# Changing a minibinder's interface with an FCD domain protein

Our target was an FCD domain protein from Eubacteriales.

Target sequence: MQLENRNDSAYTIVKKFIIYENCTPGEAISEAKIQMKYPAFSQKAIRDAFLLLENESLILRQFRKGYRIAHISPRRLQDVYEIRQILEPYALEKGMQNIDRSWLLETRKKFVTICTSPVQESRELVELDNEFHMVLIASLNNQYAVKSLASSLDYLTLVRMYMLEQNRKYRPRHQEHTDMIDAILKNDRQKAVQLMSEHLDESYQQVLRRVLSIL

Starting binder: MARIRISRVDGDPDPVEVSPDSLDSALPRRAARKIRRNYRRFARSGEPSRRVYYPLPGYGLVRIEFEDED

The predicted pose of the binder on its target:
């Protein structure tokens, strides 16, 4: 068993496990099972991690049954995309000048590279997409905006990683991200805001269609 | 003299406090260079405090807080 970085908290490691390690939404998860997987953490550290994850609704306490991983909920997905539509276009309108331009150029290259790869959708693309949107919201320099989007994206990523495990092939659309980056680099604020709003609508419809196809 | 505090956005632990003069000893070279650039921008701004969010290699998205103690 490989030990994680000593600076990573139990919360961070358990959250990554729930999201990225083939856990099934809605299934039981126990402190004991997690303790067996990560024996270097104390029982208290794992209990505290579960309380934090419950507070974020990534795991849910069941009456006398312990915890379950959050289930897939079309309503919760709708709520996530409503908050994204409120925050992310606003972040571009107010904060896009604060985004590091060399990072934008590097990220543009990553999107092009991933989208020309034979892998249609991958953990790498999901992680890059999350980083992109998190950096955009960070341009507001507003801790409540960052915290709200991070919480929303954690749930969305749990859903996306499960959909990826179900291996439903489709051709991803990378042009939306490169078009947005190009608008930001040209200081075309109105276009960047418009492209973000359209991207979020399309992303919602794509995620919802995939979720409904397995229900 | 200004105070620099760094914390991860994705999870705890507590912020690490670093002086501007000790950035290179506290952080990898590339991370220290980026934080120093933001510190200089803060120092020129005249603001009493500033918060910046940045993806830092090896640490993910971090919160960097600058605060003028005077």
């Amino acid at each position: 068993m490989q030990l994680e970085n000593r600076n990573d908290s139990a919360y961070t490691i358990v959250k990554k496990f729930i999201i990225y390690e083939n856990c099934t939404p809605g299934e039981a998860i126990s402190e004991a099972k997690i303790q067996m997987k990560y024996p270097a953490f104390s029982q208290k550290a794992i209990r505290d991690a579960f309380l934090l994850l419950e507070n974020e609704s990534l795991i849910l306490r069941q009456f006398r049954k312990g915890y379950r991983i959050a289930h897939i909920s079309p309503r919760r997905l709708q709520d996530v995309y409503e908050i994204r539509q409120i925050l992310e276009p606003y972040a571009l309108e107010k904060g896009m000048q604060n985004i590091d331009r060399s990072w934008l150029l590097e990220t543009r290259k990553k999107f092009v590279t991933i989208c020309t790869s034979p892998v249609q959708e991958s953990r790498e693309l999901v992680e890059l997409d999350n980083e992109f949107h998190m950096v955009l919201i960070a341009s507001l320099n507003n801790q409540y905006a960052v915290k709200s989007l991070a919480s929303s994206l954690d749930y969305l990523t749990l859903v996306r990683m499960y959909m990826l495990e179900q291996n439903r092939k489709y051709r991803p659309r990378h042009q939306e991200h490169t078009d947005m980056i190009d608008a930001i680099l040209k200081n075309d604020r109105q276009k960047a805001v418009q492209l973000m709003s359209e991207h979020l609508d399309e992303s919602y419809q794509q995620v919802l269609r995939r979720v409904l196809s397995i229900l | 003299m200004a105070r620099i505090r760094i914390s991860r956005v994705d999870g705890d632990p507590d912020p690490v406090e670093v002086s501007p003069d000790s950035l290179d000893s506290a952080l990898p070279r590339r991370a220290a260079r980026k934080i120093r650039r933001n510190y200089r921008r803060f120092a020129r701004s005249g603001e009493p405090s500033r918060r910046v969010y940045y993806p830092l290699p090896g640490y993910g998205l971090v919160r960097i807080e600058f605060e003028d103690e005077d």

Every structure and shift in binding here was computed from modelled interfaces, not measured.

## The binder's loops and helix

The first step made p.Ser25Arg in a loop and p.Asn38Leu in the helix, and predicted affinity rose. Neither position held a steady target contact before or after, so direct contacts did not explain the gain. Elsewhere, binder Arg51 gained a hydrogen bond to the backbone of target Asn141. Against that, binder Lys34 lost its salt bridge to target Asp100, and binder Arg8 approached the like charge of target Lys16. Both changes went into the parent, the best design so far and the base for each new step.

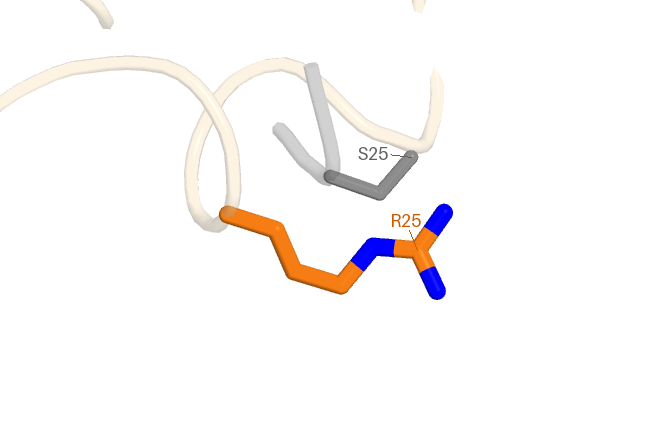
The p.Ser25Arg site, with no target residue near enough to draw; close-ups show old side chains in gray, new ones in orange and target residues in blue. In every panel, a dashed line is a polar contact in that particular model; some don't hold up in repeat predictions, and the text doesn't count them.

Step two made the loop changes p.Pro13Ser and p.Asp14Ala, and the modelled interaction got stronger. Binder Pro13 had had no regular partner, whereas serine lay against target Asn7 and hydrogen-bonded to target Asp8 through both backbone and side chain. Serine offers a hydroxyl and a backbone NH that proline lacks, which may have outweighed the lost backbone hydrogen bond between binder position 14 and target Arg6. Nearby, binder Asp10 gained a salt bridge with target Lys16. Both changes were kept.

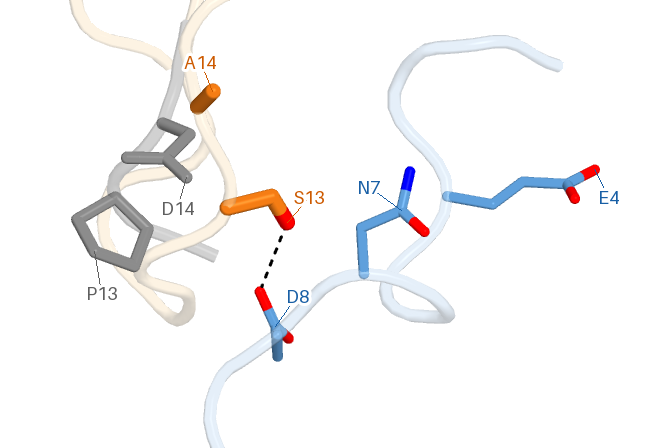
Changes p.Pro13Ser and p.Asp14Ala beside target Glu4, Asn7 and Asp8, with the old binder laid onto the new pose.

## The strands and the neighbouring helix

Step three combined p.Arg37Glu in the helix, p.Tyr54Gly in the third strand and p.Leu61Ile in the fourth, and was predicted to strengthen binding. Binder Glu37 hydrogen-bonded to target Ser102, where arginine had made no lasting contact. Glycine gave up the tyrosine's hydrogen bond and packing with target Asp100. Isoleucine stayed on target Met134 but traded target Ala138 for Val135, all nonpolar partners that suit it.

The pose also shifted: binder Val52 reached target Asp100, binder Tyr53 paired its backbone with that of target Asn98, and binder Arg8 left both target Lys16 and a salt bridge with target Asp8. Perhaps removing a bulky ring let the strand settle closer, but no single change could be credited. All three joined the parent.

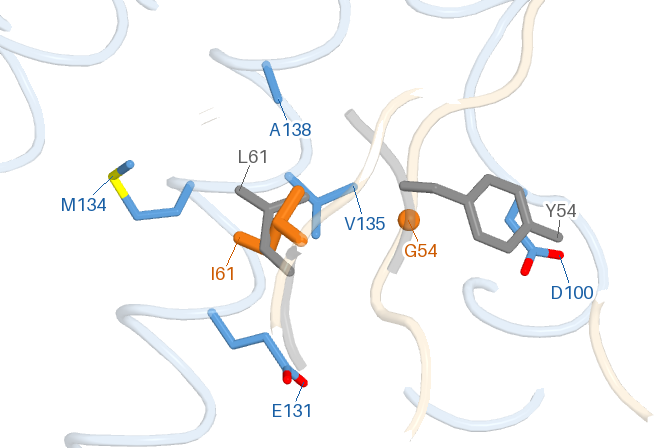
Changes p.Leu61Ile and p.Tyr54Gly with target Asp100, Glu131, Met134, Val135 and Ala138.

In step four, with p.Pro15Ala, p.Arg41Ile and p.Arg51Leu, predicted affinity fell sharply. In the parent, loop residue Pro15 had no stable contact, helix residue Arg41 only grazed target Arg101 and Ser102, and strand residue Arg51 brushed target Asn98 and Asn141. The variant could not be placed reliably, and such light contacts hardly explained so large a loss. The parent stayed.

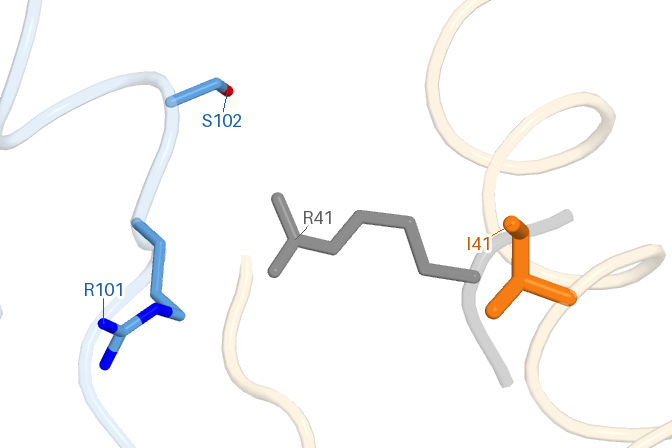
Change p.Arg41Ile near target Arg101 and Ser102, with the variant laid onto the parent's pose.

Step five paired p.Lys34Arg in the helix with p.Glu69Val near the binder's end, and was predicted to weaken binding greatly. Binder Glu69 had no steady partner, but in this parent Lys34 formed a salt bridge with target Asp100 and a hydrogen bond with target Ser102. Arginine keeps the charge, though its broad, flat tip might have fitted that spot less well. With no trustworthy pose for the variant, that remained a guess. Neither change was kept.

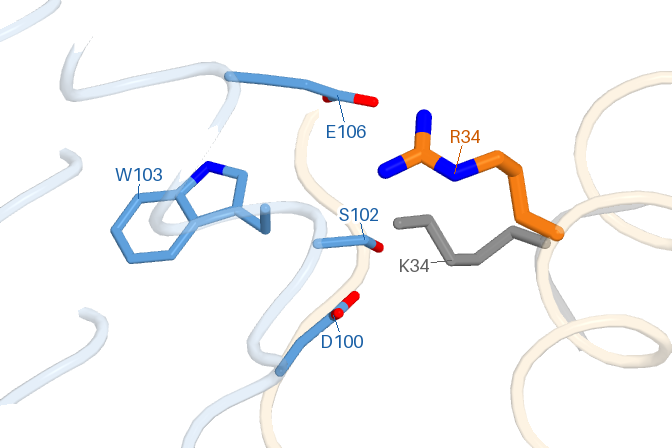
Change p.Lys34Arg on the parent's pose, with target Asp100, Ser102, Trp103 and Glu106.

Step six tried p.Asp12Ser with p.Lys34Arg, and the modelled interaction got much weaker. The binder's loop residue Asp12 had only skimmed target Gln143, and again no dependable pose emerged. Suspicion fell on the shared arginine, although it had not been tested alone. The parent stood.

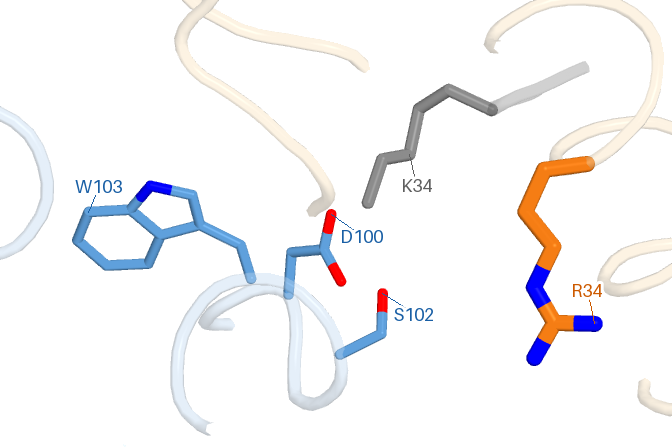
Change p.Lys34Arg on the parent's pose, beside target Asp100, Ser102 and Trp103.

Step seven brought p.Val9Ala, p.Glu37Arg and p.Tyr59Trp, a set predicted to be very harmful. Binder Val9 had rested on target Ala138; in a shifted pose, the smaller alanine met target Met134. Restoring binder Arg37 removed the hydrogen bond to target Ser102. In the fourth strand, Tyr59 had lain along target Leu3, Glu4 and Asn5, while tryptophan lay on target Met1 and made backbone hydrogen bonds with target Leu3 and Glu131. Binder Lys34 also lost target Asp100, so the new contacts may not have repaid the helix's loosened hold. The set was dropped.

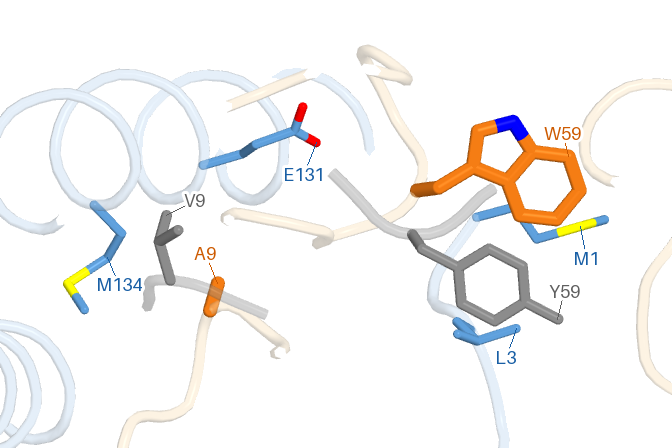
Changes p.Tyr59Trp and p.Val9Ala with target Met1, Leu3, Glu131 and Met134, the old binder laid onto the new pose.

## The strands and the loop around binder position 9

Step eight, p.Val9Pro with p.Tyr53Val, was predicted to be harmless, leaving binding about level. Proline kept target Ala138 and added target Val146. Valine lost the tyrosine's packing against target Asn98 and Asn141, along with the hydrogen bond to the latter. But notice what survived: backbone pairing with target Asn98 and Asp100, and packing against target Ala138 and Ser139. The backbone may have mattered more than the ring, or gains elsewhere, such as a salt bridge from binder Asp12 to target Arg6, may have compensated. The parent was retained.

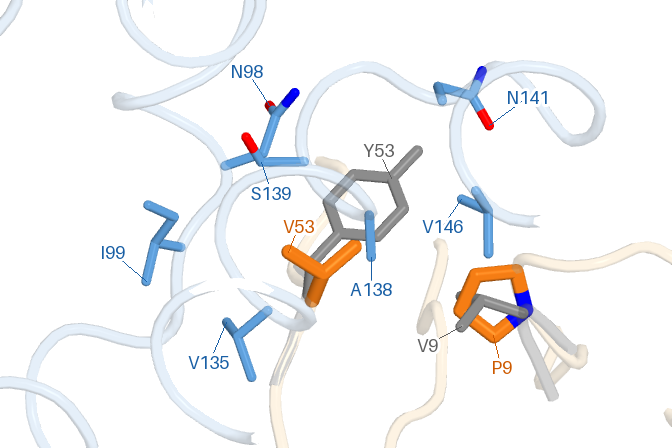
Changes p.Tyr53Val and p.Val9Pro among target Asn98, Ala138, Ser139, Asn141 and Val146.

With p.Arg8His and p.Tyr53Val in step nine, predicted affinity was essentially unchanged. In the binder's first strand, Arg8 had hydrogen-bonded to the backbone of target Glu4 and Asn5. Histidine kept the bond to Glu4 and leaned against target Glu4 and Arg6. Binder Val53 behaved as before, again suggesting that the ring was dispensable. Neither change was carried forward.

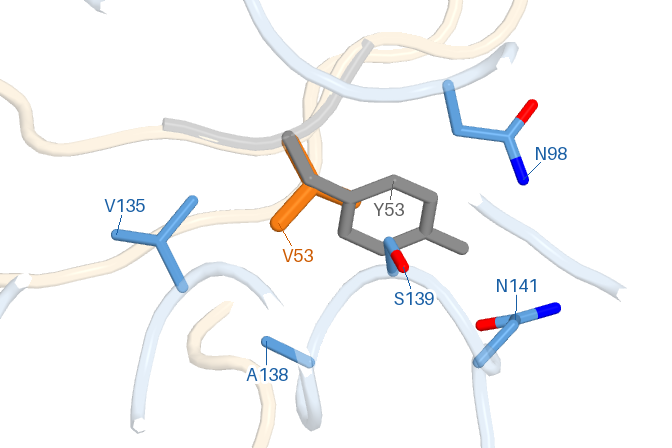
Change p.Tyr53Val with target Asn98, Val135, Ala138, Ser139 and Asn141.

Step ten made p.Gly11Ser, p.Leu56Ser and p.Tyr59Trp, and the modelled interaction got weaker. The serines lost the faint contacts of binder Gly11 with target Gln143 and binder Leu56 with target Leu3. Tryptophan held target Leu3 but not Glu4 or Asn5, and binder Pro55 slipped off target Val135. Both tryptophan variants had now lost ground, hinting that tyrosine better fitted the target's N-terminal stretch, though other changes came along each time. The parent remained.

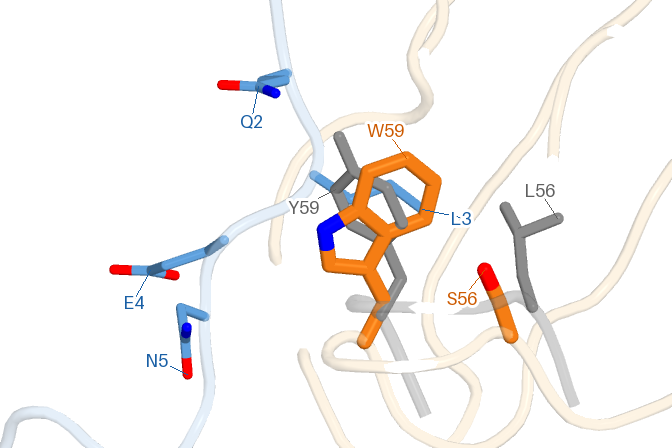
Changes p.Tyr59Trp and p.Leu56Ser beside target Gln2, Leu3, Glu4 and Asn5.

Step eleven joined p.Val9Glu, p.Lys34Arg and p.Tyr53Val, and was predicted to weaken binding. Binder Val53 kept its backbone pairing. Binder Glu9 still touched target Ala138, placing a charge by a nonpolar side chain. Binder Arg34 formed salt bridges with target Asp100 and Glu106 but lacked lysine's hydrogen bond to target Ser102. So arginine could be accommodated, and the cost may have come from that missing bond or from the glutamate. These changes were set aside.

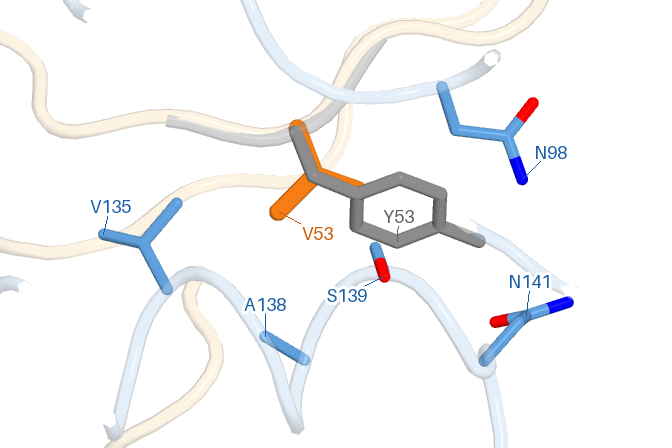
Change p.Tyr53Val facing target Asn98, Val135, Ala138, Ser139 and Asn141.

## Around target Asp100 and Trp103

In step twelve, p.Pro15Val, p.Lys34Arg and p.Arg41Met made predicted affinity fall steeply. No reliable pose showed what became of binder Lys34's bonds to target Asp100 and Ser102, or binder Arg41's slight contact with target Arg101 and Ser102. All three positions had figured in earlier large losses, so blame could not be assigned. The parent stayed.

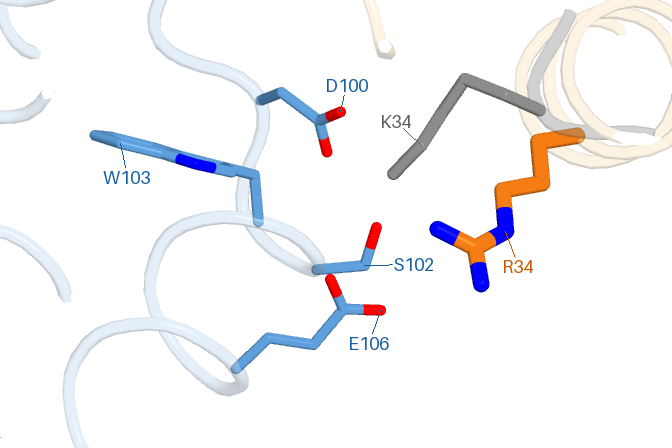
Change p.Lys34Arg laid onto the parent's pose, near target Asp100, Ser102, Trp103 and Glu106.

Step thirteen put p.Tyr53Glu and p.Pro55Met into the third strand and was predicted to be harmful. Glutamate kept the same contacts that valine had, and methionine touched target Trp103, Glu131 and Val135 just as proline did. The partners alone therefore explained little. A charge beside target Ala138 may have been costly, as might swapping a compact, rigid ring for a flexible chain. Neither change was adopted.

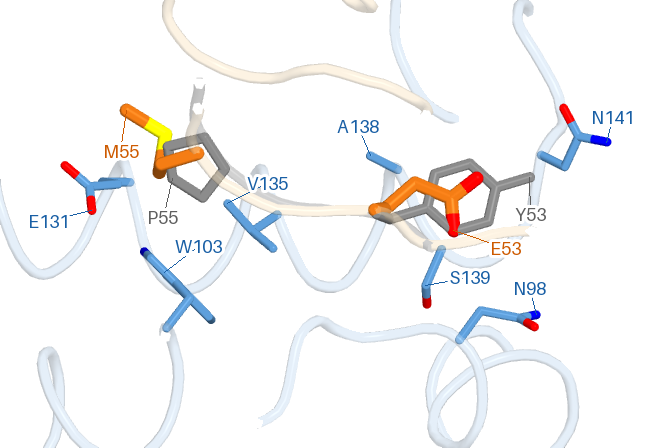
Changes p.Tyr53Glu and p.Pro55Met with target Asn98, Trp103, Glu131, Val135 and Ala138.

Step fourteen introduced p.Leu38Tyr and p.Arg63Phe, and the modelled interaction became far weaker. In the parent, helix residue Leu38 sat against target Asp100, and Arg63 in the fourth strand hydrogen-bonded to target Asn141. Phenylalanine's side chain cannot make that bond, and tyrosine might have crowded the aspartate, but the variant's placement was too uncertain to tell. The parent was kept.

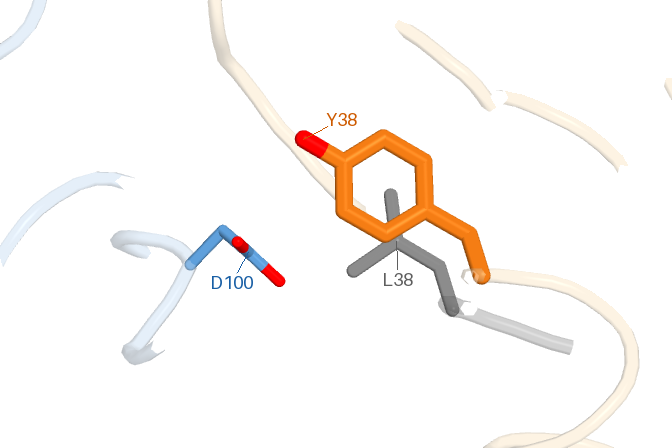
Change p.Leu38Tyr beside target Asp100, with the variant laid onto the parent's pose.

Step fifteen made p.Ala14Lys and p.Pro55Lys, and predicted affinity fell. Binder Lys14 merely brushed target Leu3, where alanine had had no steady contact. Binder Lys55 gained a salt bridge with target Glu131 but lost proline's packing against target Trp103 and Val135. The charge pair apparently did not repay the lost nonpolar contact, and both changes were discarded.

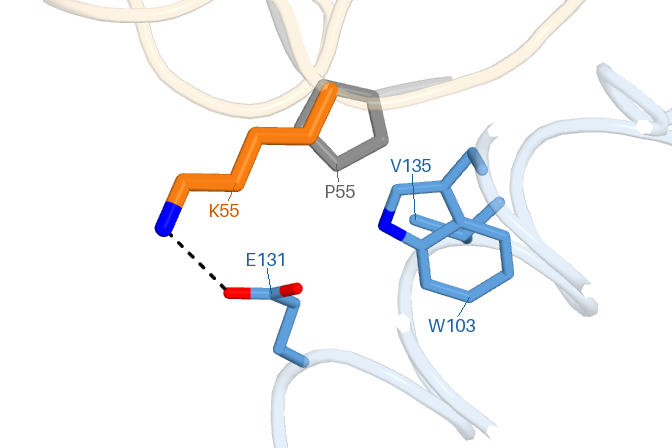
Change p.Pro55Lys with target Trp103, Glu131 and Val135.

## The whole interface

The best design was the one from step three, predicted to bind far more strongly than the start. It carried p.Pro13Ser, p.Asp14Ala, p.Ser25Arg, p.Arg37Glu, p.Asn38Leu, p.Tyr54Gly and p.Leu61Ile, and its interface was modelled with confidence.

Final binder: MARIRISRVDGDSAPVEVSPDSLDRALPRRAARKIRELYRRFARSGEPSRRVYGPLPGYGIVRIEFEDED

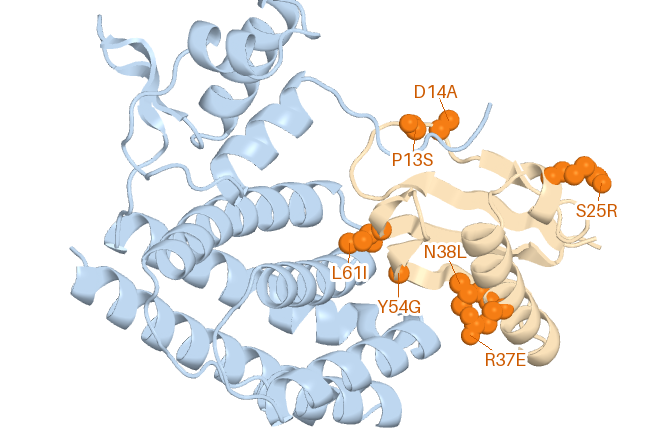
The final complex, with the target in pale blue, the binder in pale orange and side chains that differ from the start as orange spheres.

So what did this target want? Changes always came in groups, so the lessons were inferences. The predictions favored a strand whose backbone at binder position 53 paired with target Asn98 and Asp100, bearing tyrosine or valine and followed by glycine. They favored compact nonpolar side chains around it: binder Pro55 on target Trp103 and Val135, binder Ile61 on target Met134 and Val135, and valine or proline at binder position 9 on target Ala138.

Around target Asp100 and Ser102, they favored binder Lys34 and Glu37 for polar bonds and Leu38 for packing, with binder Arg63 bonding to target Asn141. Binder Ile6, Arg8, Val16 and Tyr59 held the target's N-terminal stretch. The predictions went against combinations containing arginine at binder position 34, tryptophan at 59, or charges at 9, 53 or 55, and against those replacing binder Pro15 with Arg41, or Leu38 with Arg63, at the same time.